The starting design was an 82-residue helical minibinder that rested its second and third helices against a PTS EIIA type-4 domain-containing protein.

Target sequence: MAQVILTAHGHLAAEMKASAEMLFGDLPDFHTIDFLAEDGLDSLSEKIYQKMKTLNCPLIIFADLFGGTPFNASCSVVLKHPELEAEIISGMSLPLVLELAAMLKNRPIGEAASALLDLASDSVRLFDKHLKPLETEEEDFS

Starting binder sequence: GPTEFQKSVKAQANRMLALVKKYATANDAKIIEELIKAFDEAENDKQAKQFYILIYQNVLHMLPELGDELAEIFEEGLKGEQ

The predicted pose of the binder on its target:
Amino acid sequence: MAQVILTAHGHLAAEMKASAEMLFGDLPDFHTIDFLAEDGLDSLSEKIYQKMKTLNCPLIIFADLFGGTPFNASCSVVLKHPELEAEIISGMSLPLVLELAAMLKNRPIGEAASALLDLASDSVRLFDKHLKPLETEEEDFS
Amino acid sequence: GPTEFQKSVKAQANRMLALVKKYATANDAKIIEELIKAFDEAENDKQAKQFYILIYQNVLHMLPELGDELAEIFEEGLKGEQ
């Protein structure tokens, strides 16, 4: 029921959906809009607006980069068409797209967007090759 | 024609663009120029303010080291709003 638009520079949005489907399975409610070399704010805004009208439901727009044209075009559409309900998020990554797909099975878009914001700091992990063995003194395995 | 509020915020948006042209990239300046064109299509002061906020957020992202100066420019544009 909730719908997603992935929008990004080049072909990243299309490839992100393809990668997410390798891991999650089919995502028919995820749509992609590419920002191509011939595009600008106006043409991308028009692509986003026309897609949103065909969906006719509350949705999340997930852009690759804060302050990039995909993000700004999404903001422009929502500001010019306040009847269209959307949450607009930047910083698209495969782990966050997968989390979004899982959350939208049973959460409204506002809760999903807020939860995604909270998860962003955990989406990048550093390998710790010096992790010490667990100390067992305070553990009871009985 | 544009309202006094719309003229005030556009003047300050152009000051922000001048800083972007001076201290940021050519691509950054193009982004702000496109946003100002979108601002020019605003139908009322509420929509104009919303585009002004979007412009400010973009410029602050591009030039975070100028945050205090940018905040002063931003607030100057909002004078006269009631």

From binder helix 2, Glu34 lay against target Leu41 and hydrogen-bonded to its backbone, Leu35 touched target Asn72, and Glu41 formed a salt bridge with target Lys80. From helix 3, Gln47 hydrogen-bonded to the backbone of target Leu79, Gln50 leaned on that leucine, and Phe51 covered target Ser76, Leu79 and Lys80. Further along, Leu54 met target Cys75, Asn58 hydrogen-bonded to target Asn72, and His61 lay against target Phe66 and bonded to its backbone.

All structures and binding effects described here were predicted rather than measured. Each variant was made from, and compared with, the best design so far, called the incumbent. Substitutions were always in the binder.

## Variant 1: positions 47 and 51

Alanine in place of Gln47, with lysine in place of Phe51, was far inferior by the score. The variant could not be placed reliably on the target. Losing a hydrogen-bonding amide and an aromatic ring, while bringing positive charge near target Lys80, could explain this, but the two substitutions were not separated.

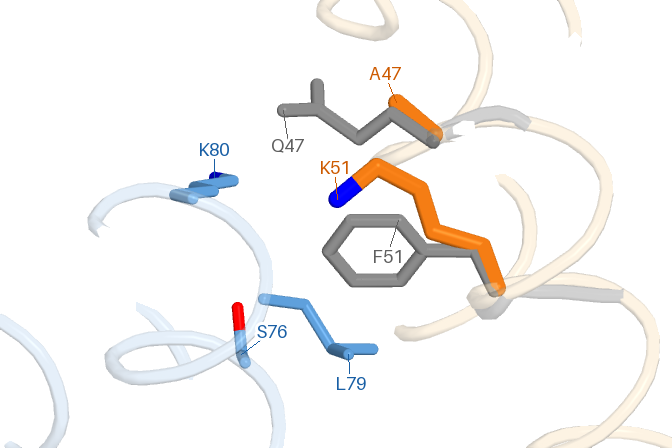
Lysine in place of Phe51 and alanine in place of Gln47, overlaid on the earlier pose, with old side chains gray, new ones orange and target Ser76, Leu79 and Lys80 blue. These views use one predicted model apiece and draw its polar contacts as dashes; the discussion ignores those that don't recur across predictions.

## Variant 2: position 47

With glutamate in place of Gln47, the design scored as inferior. The hydrogen bond to the backbone of target Leu79 gave way to a glancing contact with target Lys80. Glutamate resembles glutamine in shape but cannot donate a hydrogen bond to a backbone carbonyl, which probably mattered here.

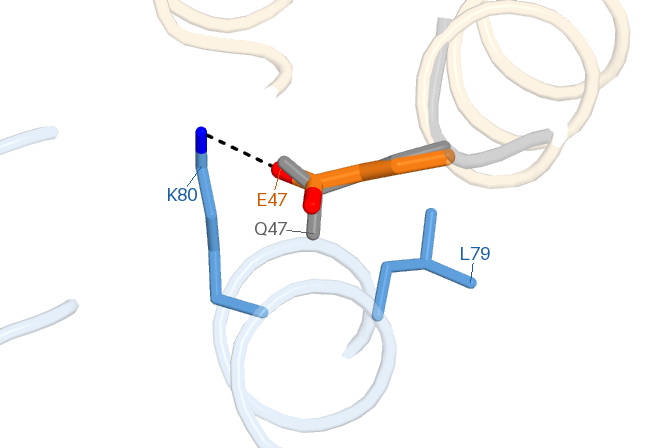
Glutamate in place of Gln47, beside target Leu79 and Lys80.

## Variant 3: positions 34 and 35

Histidine in place of Glu34 and asparagine in place of Leu35 made an inferior variant. His34 still touched target Leu41, but its hydrogen bond moved to target Asp42. Asn35 bonded to target Asn72, against which binder Ile31 also settled. The new polar contacts apparently did not repay the lost backbone bond and leucine packing.

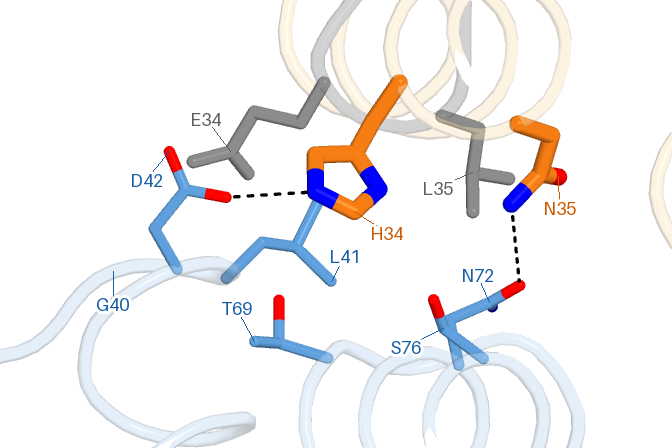
Histidine in place of Glu34 and asparagine in place of Leu35, near target Leu41, Asp42 and Asn72.

## Variant 4: position 47

Isoleucine in place of Gln47 proved inferior by the score. It only grazed target Leu79, and its hydrocarbon side chain could not reproduce glutamine's backbone bond. A specific interaction seems to have been given up for very little packing.

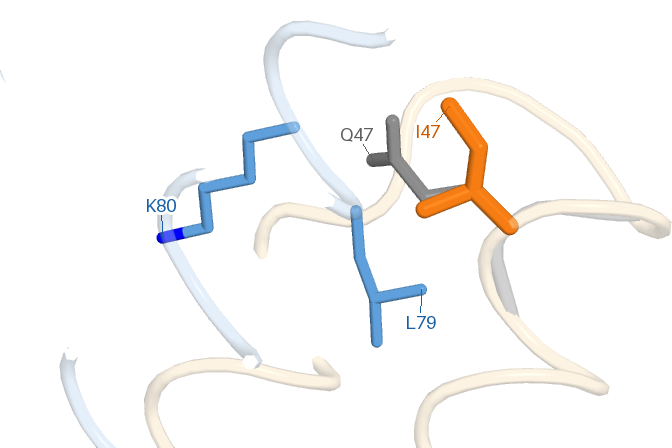
Isoleucine in place of Gln47, with target Leu79 and Lys80.

## Variant 5: positions 34 and 61

Arginine in place of both Glu34 and His61 left the design far inferior. The original residues had bonded to the target backbone at Leu41 and Phe66, respectively, whereas the variant had no dependable binding arrangement. Long, flexible arginines may have been unable to match one or both geometries.

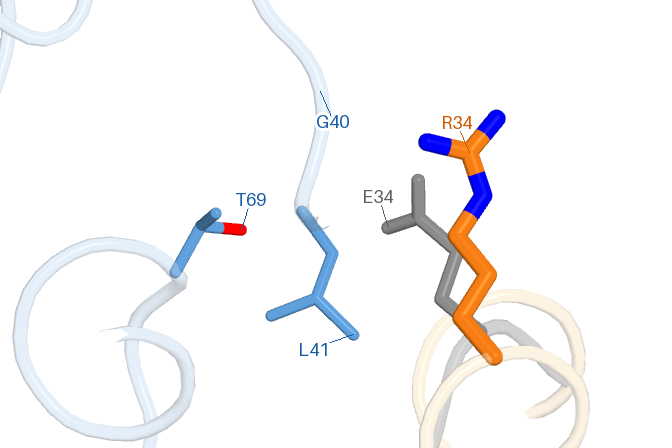
Arginine in place of Glu34, near target Gly40, Leu41 and Thr69.

## Variant 6: positions 50 and 71

Glycine in place of Gln50, with glutamate in place of Ala71, was superior by the score and became the incumbent. Gly50 kept only a faint contact with target Leu79, and binder position 71, in helix 4, had no lasting target contact before or after. Binder Glu34 also lost its bond to the backbone of target Leu41. These contacts did not explain the gain, and neither substitution could be credited alone.

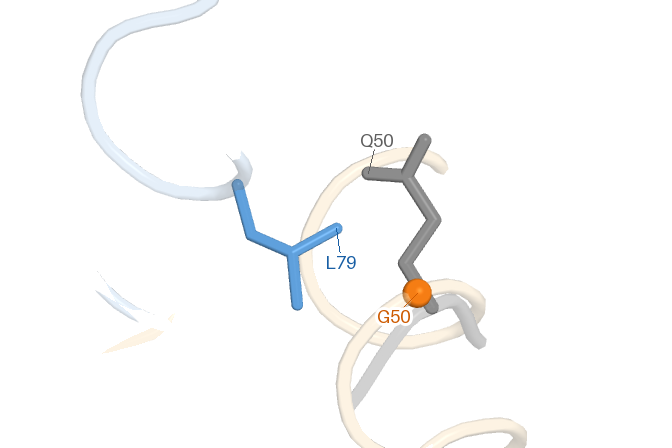
Glycine in place of Gln50, beside target Leu79.

## Variant 7: positions 50 and 58

Alanine in place of Gly50 and leucine in place of Asn58 scored as far inferior to the new incumbent. No reliable placement emerged. Leucine cannot make the hydrogen bond that Asn58 offered target Asn72, a plausible cause, though the added methyl group at position 50 may have contributed.

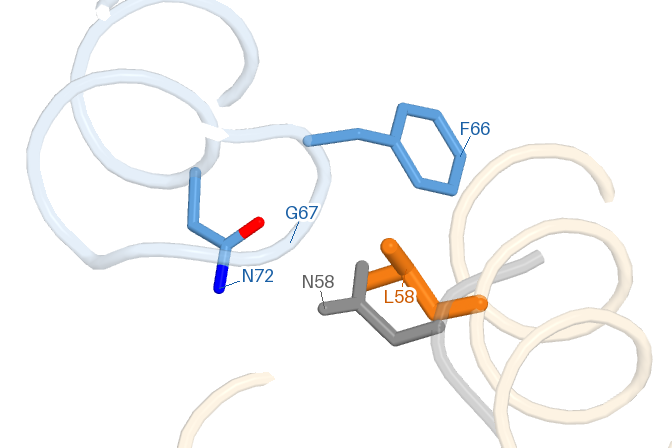
Leucine in place of Asn58, near target Phe66, Gly67 and Asn72.

## Variant 8: positions 31 and 35

With phenylalanine in place of both Ile31 and Leu35, the variant was far inferior. Ile31 had only brushed target Gly67 and Asn72, while Leu35 had rested on Asn72. Both rings now pressed against target Leu41 and Asn72, and binder Gln47 regained its backbone bond to target Leu79. The added contacts did not account for the result, though the rings may have been too bulky for this partly polar patch.

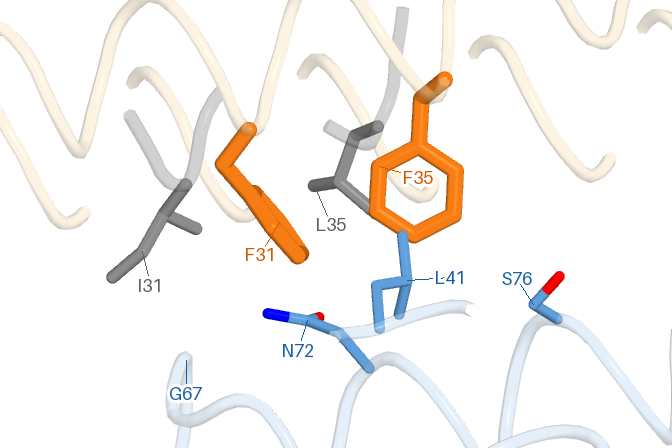
Phenylalanine in place of Ile31 and Leu35, with target Leu41, Gly67, Asn72 and Ser76.

## Variant 9: positions 50 and 58

Valine in place of Gly50, paired with aspartate in place of Asn58, was far inferior by the score. Its position on the target was uncertain. Aspartate keeps asparagine's size but adds charge and lacks its hydrogen-bond donor. Together with variant 7, this suggested that target Asn72 prefers an amide partner, although both variants also enlarged binder residue 50.

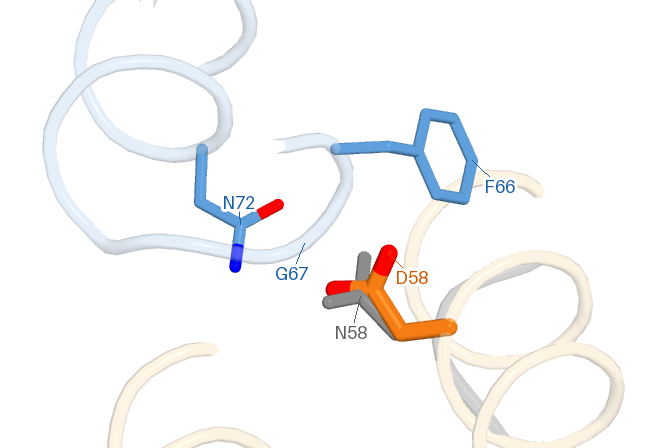
Aspartate in place of Asn58, overlaid on the earlier pose near target Phe66, Gly67 and Asn72.

## Variant 10: position 47

Glutamate in place of Gln47, now alongside Gly50 and Glu71, scored about level with the incumbent and was not kept. Here glutamine had only skimmed target Leu79 and Lys80, and glutamate settled against Lys80. Unlike in variant 2, there was no backbone bond to lose, which may be why the same substitution fared differently.

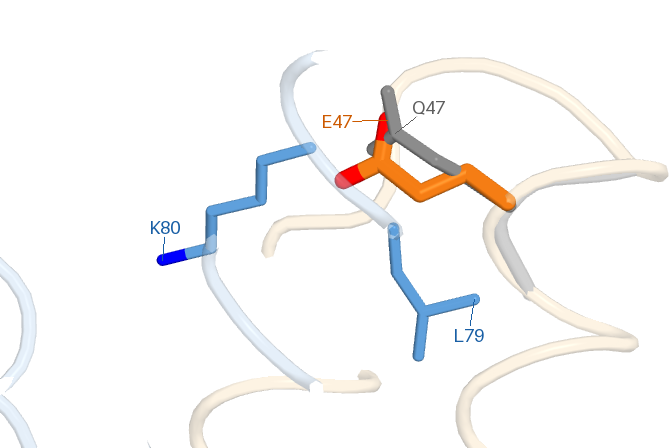
Glutamate in place of Gln47, next to target Leu79 and Lys80.

## Variant 11: position 62

Arginine in place of Met62 was superior by the score and was carried forward. Methionine had made no consistent target contact, but arginine hydrogen-bonded to the backbone of target Gly67. Its length and donor-rich guanidinium group suit it to reaching a loop carbonyl. Binder Glu34 and His61 also recovered their backbone bonds to target Leu41 and Phe66, so the new anchor may have steadied the wider interface.

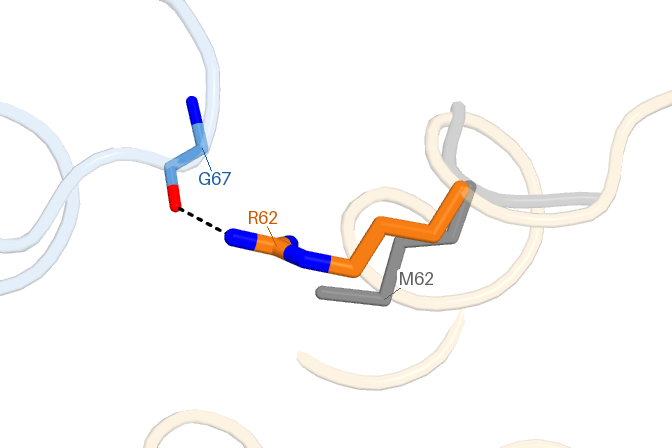
Arginine in place of Met62, beside target Gly67.

## Variant 12: position 47

On the Arg62 incumbent, glutamate in place of Gln47 left the score essentially unchanged and was not adopted. Both side chains lay against target Lys80. No salt bridge appeared, suggesting that an opposite charge nearby is not automatically useful.

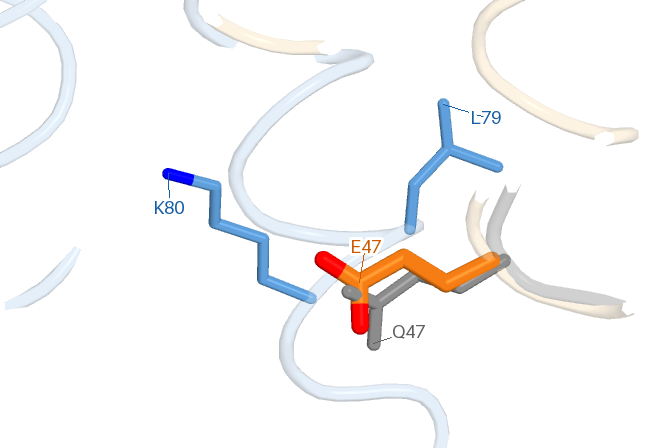
Glutamate in place of Gln47, with target Leu79 and Lys80.

## Variant 13: positions 41 and 54

Isoleucine in place of Glu41 and valine in place of Leu54 produced a far inferior design. The salt bridge to target Lys80 dwindled to a marginal touch, while Val54 still met target Cys75. The lost charge pair was the visible change, but the shorter valine could also have fitted less well.

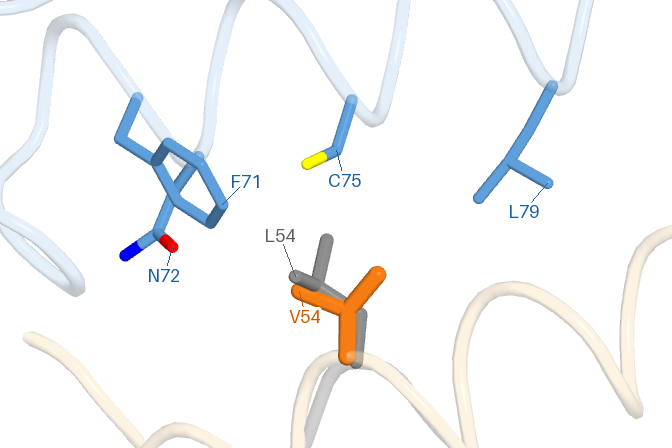
Valine in place of Leu54, near target Phe71, Asn72, Cys75 and Leu79.

## Variant 14: positions 43 and 47

Proline in place of Glu43, with glutamate in place of Gln47, was comparable to the incumbent, which stayed. Binder position 43, in a loop, did not steadily engage the target in either form, and residue 47 remained against target Lys80. The loop appeared to tolerate proline's rigidity without benefiting from it.

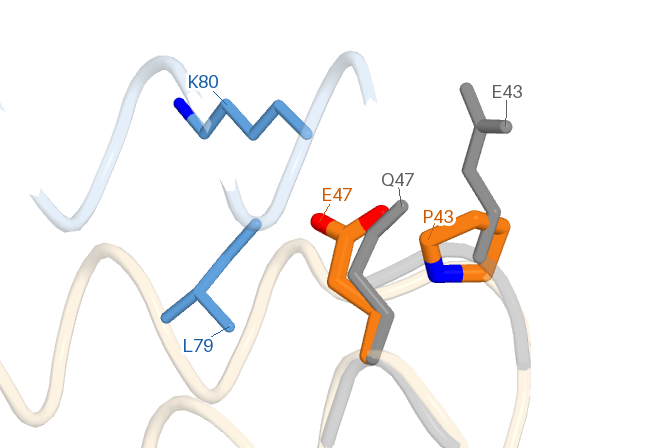
Glutamate in place of Gln47 and proline in place of Glu43, with target Leu79 and Lys80.

## Variant 15: positions 69 and 75

Lysine in place of Glu69 and leucine in place of Glu75 made no clear difference to the score, and neither was retained. Both positions lay in binder helix 4 and lacked persistent target contacts before and after, which probably explains why a sizeable change in charge mattered so little.

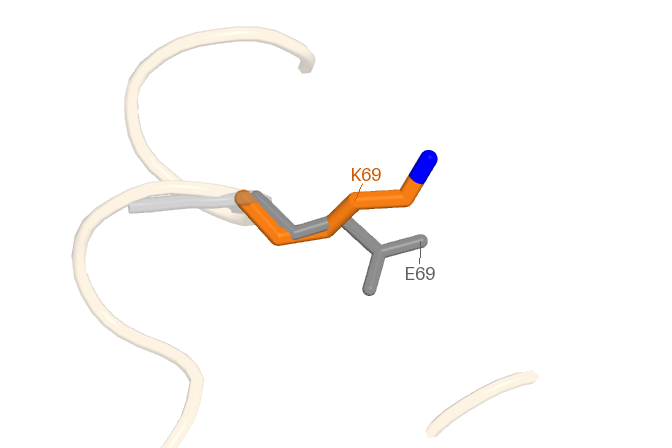
Lysine in place of Glu69, with no target residue close enough to draw.

## Variant 16: positions 29 and 71

With valine in place of Ala29 and lysine in place of Glu71, the variant roughly matched the incumbent without replacing it. Neither the old nor the new residues held a target contact. Tolerance of a charge reversal at binder position 71 hinted, without proving it, that Gly50 had mattered more in variant 6.

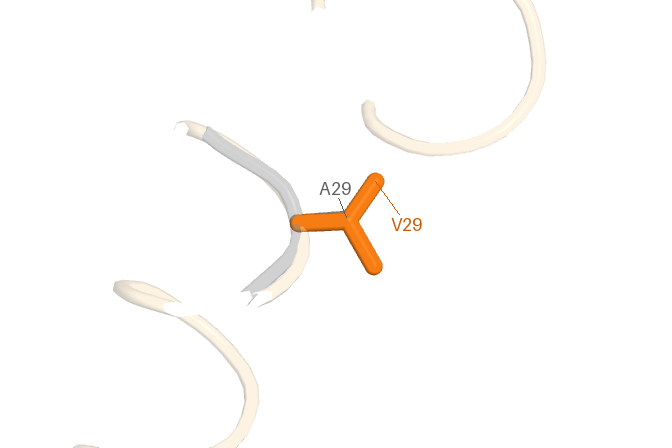
Valine in place of Ala29, with no target residue near enough to show.

## Variant 17: positions 38 and 54

Glycine in place of Ala38 and isoleucine in place of Leu54 were together far inferior by the score. Residue 38 lost its light touch on target Leu41, while Ile54 contacted target Leu79 as well as Cys75. Binder Glu34 and His61 both lost their bonds to the target backbone. Glycine and beta-branched residues favor helices less than alanine and leucine do, so either substitution might have disturbed how the helices sat.

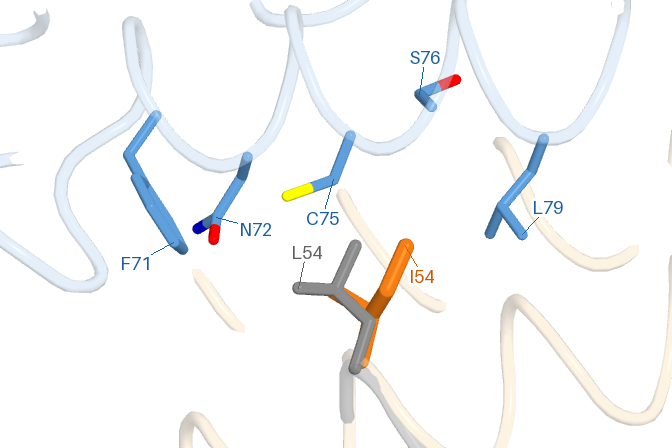
Isoleucine in place of Leu54, among target Phe71, Asn72, Cys75, Ser76 and Leu79.

## Variant 18: position 47

Aspartate in place of Gln47 came out inferior. Contact with target Lys80 was replaced by a slight brush with target Leu79. Since glutamate had been tolerated on this incumbent, shorter reach was a likelier cause than negative charge.

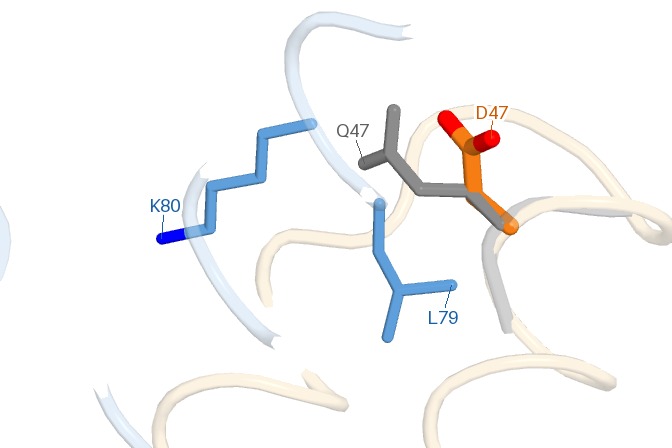
Aspartate in place of Gln47, beside target Leu79 and Lys80.

## Variant 19: positions 34 and 51

Tyrosine in place of Glu34, with alanine in place of Phe51, scored as far inferior. Tyr34 lay against target Leu41 and Asp42 and bonded to Asp42 instead of the Leu41 backbone. Ala51 scarcely reached target Leu79, where phenylalanine had spanned Ser76, Leu79 and Lys80. Removing the ring probably cost much, though its effect was not isolated.

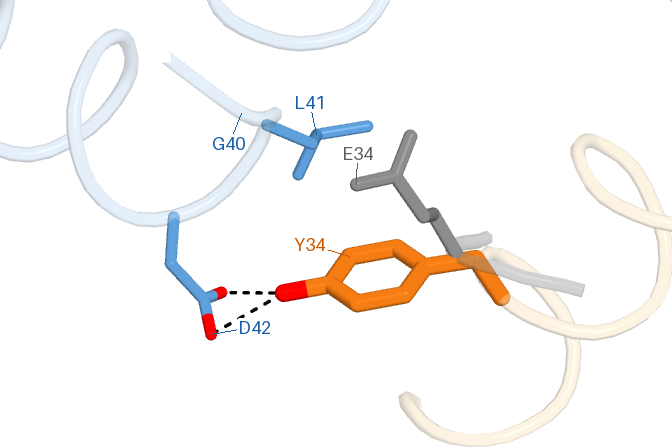
Tyrosine in place of Glu34, near target Gly40, Leu41 and Asp42.

## The final design

The best design was variant 11, carrying glycine in place of Gln50, arginine in place of Met62 and glutamate in place of Ala71. It was far superior to the start by the score, and its interface was predicted with confidence.

Final binder sequence: GPTEFQKSVKAQANRMLALVKKYATANDAKIIEELIKAFDEAENDKQAKGFYILIYQNVLHRLPELGDELEEIFEEGLKGEQ

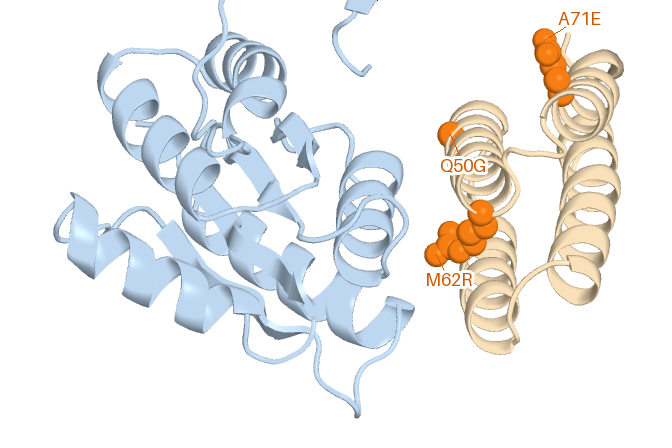
The final complex, with the target pale blue, the binder pale orange and the side chains that differ from the start as orange spheres.

## What this target wants

The predictions favored hydrogen bonds to the target backbone, from binder Glu34 to Leu41, His61 to Phe66 and Arg62 to Gly67. Of these, only arginine's benefit was shown by a single substitution. Along the target helix, they favored binder Leu35 and the Asn58 amide at Asn72, Leu54 on Cys75, the Phe51 ring across Ser76, Leu79 and Lys80, and acidic Glu41 opposite Lys80. These preferences were inferred from paired substitutions.

Binder position 47 suited glutamine, or glutamate once its backbone bond was gone, and position 50 appeared to suit glycine. The predictions argued against aspartate or isoleucine at 47, paired aromatic rings at 31 and 35, and combinations that put a beta-branched residue at 54 or removed Glu34, Phe51 or Asn58. Changes away from the interface generally did little for predicted binding.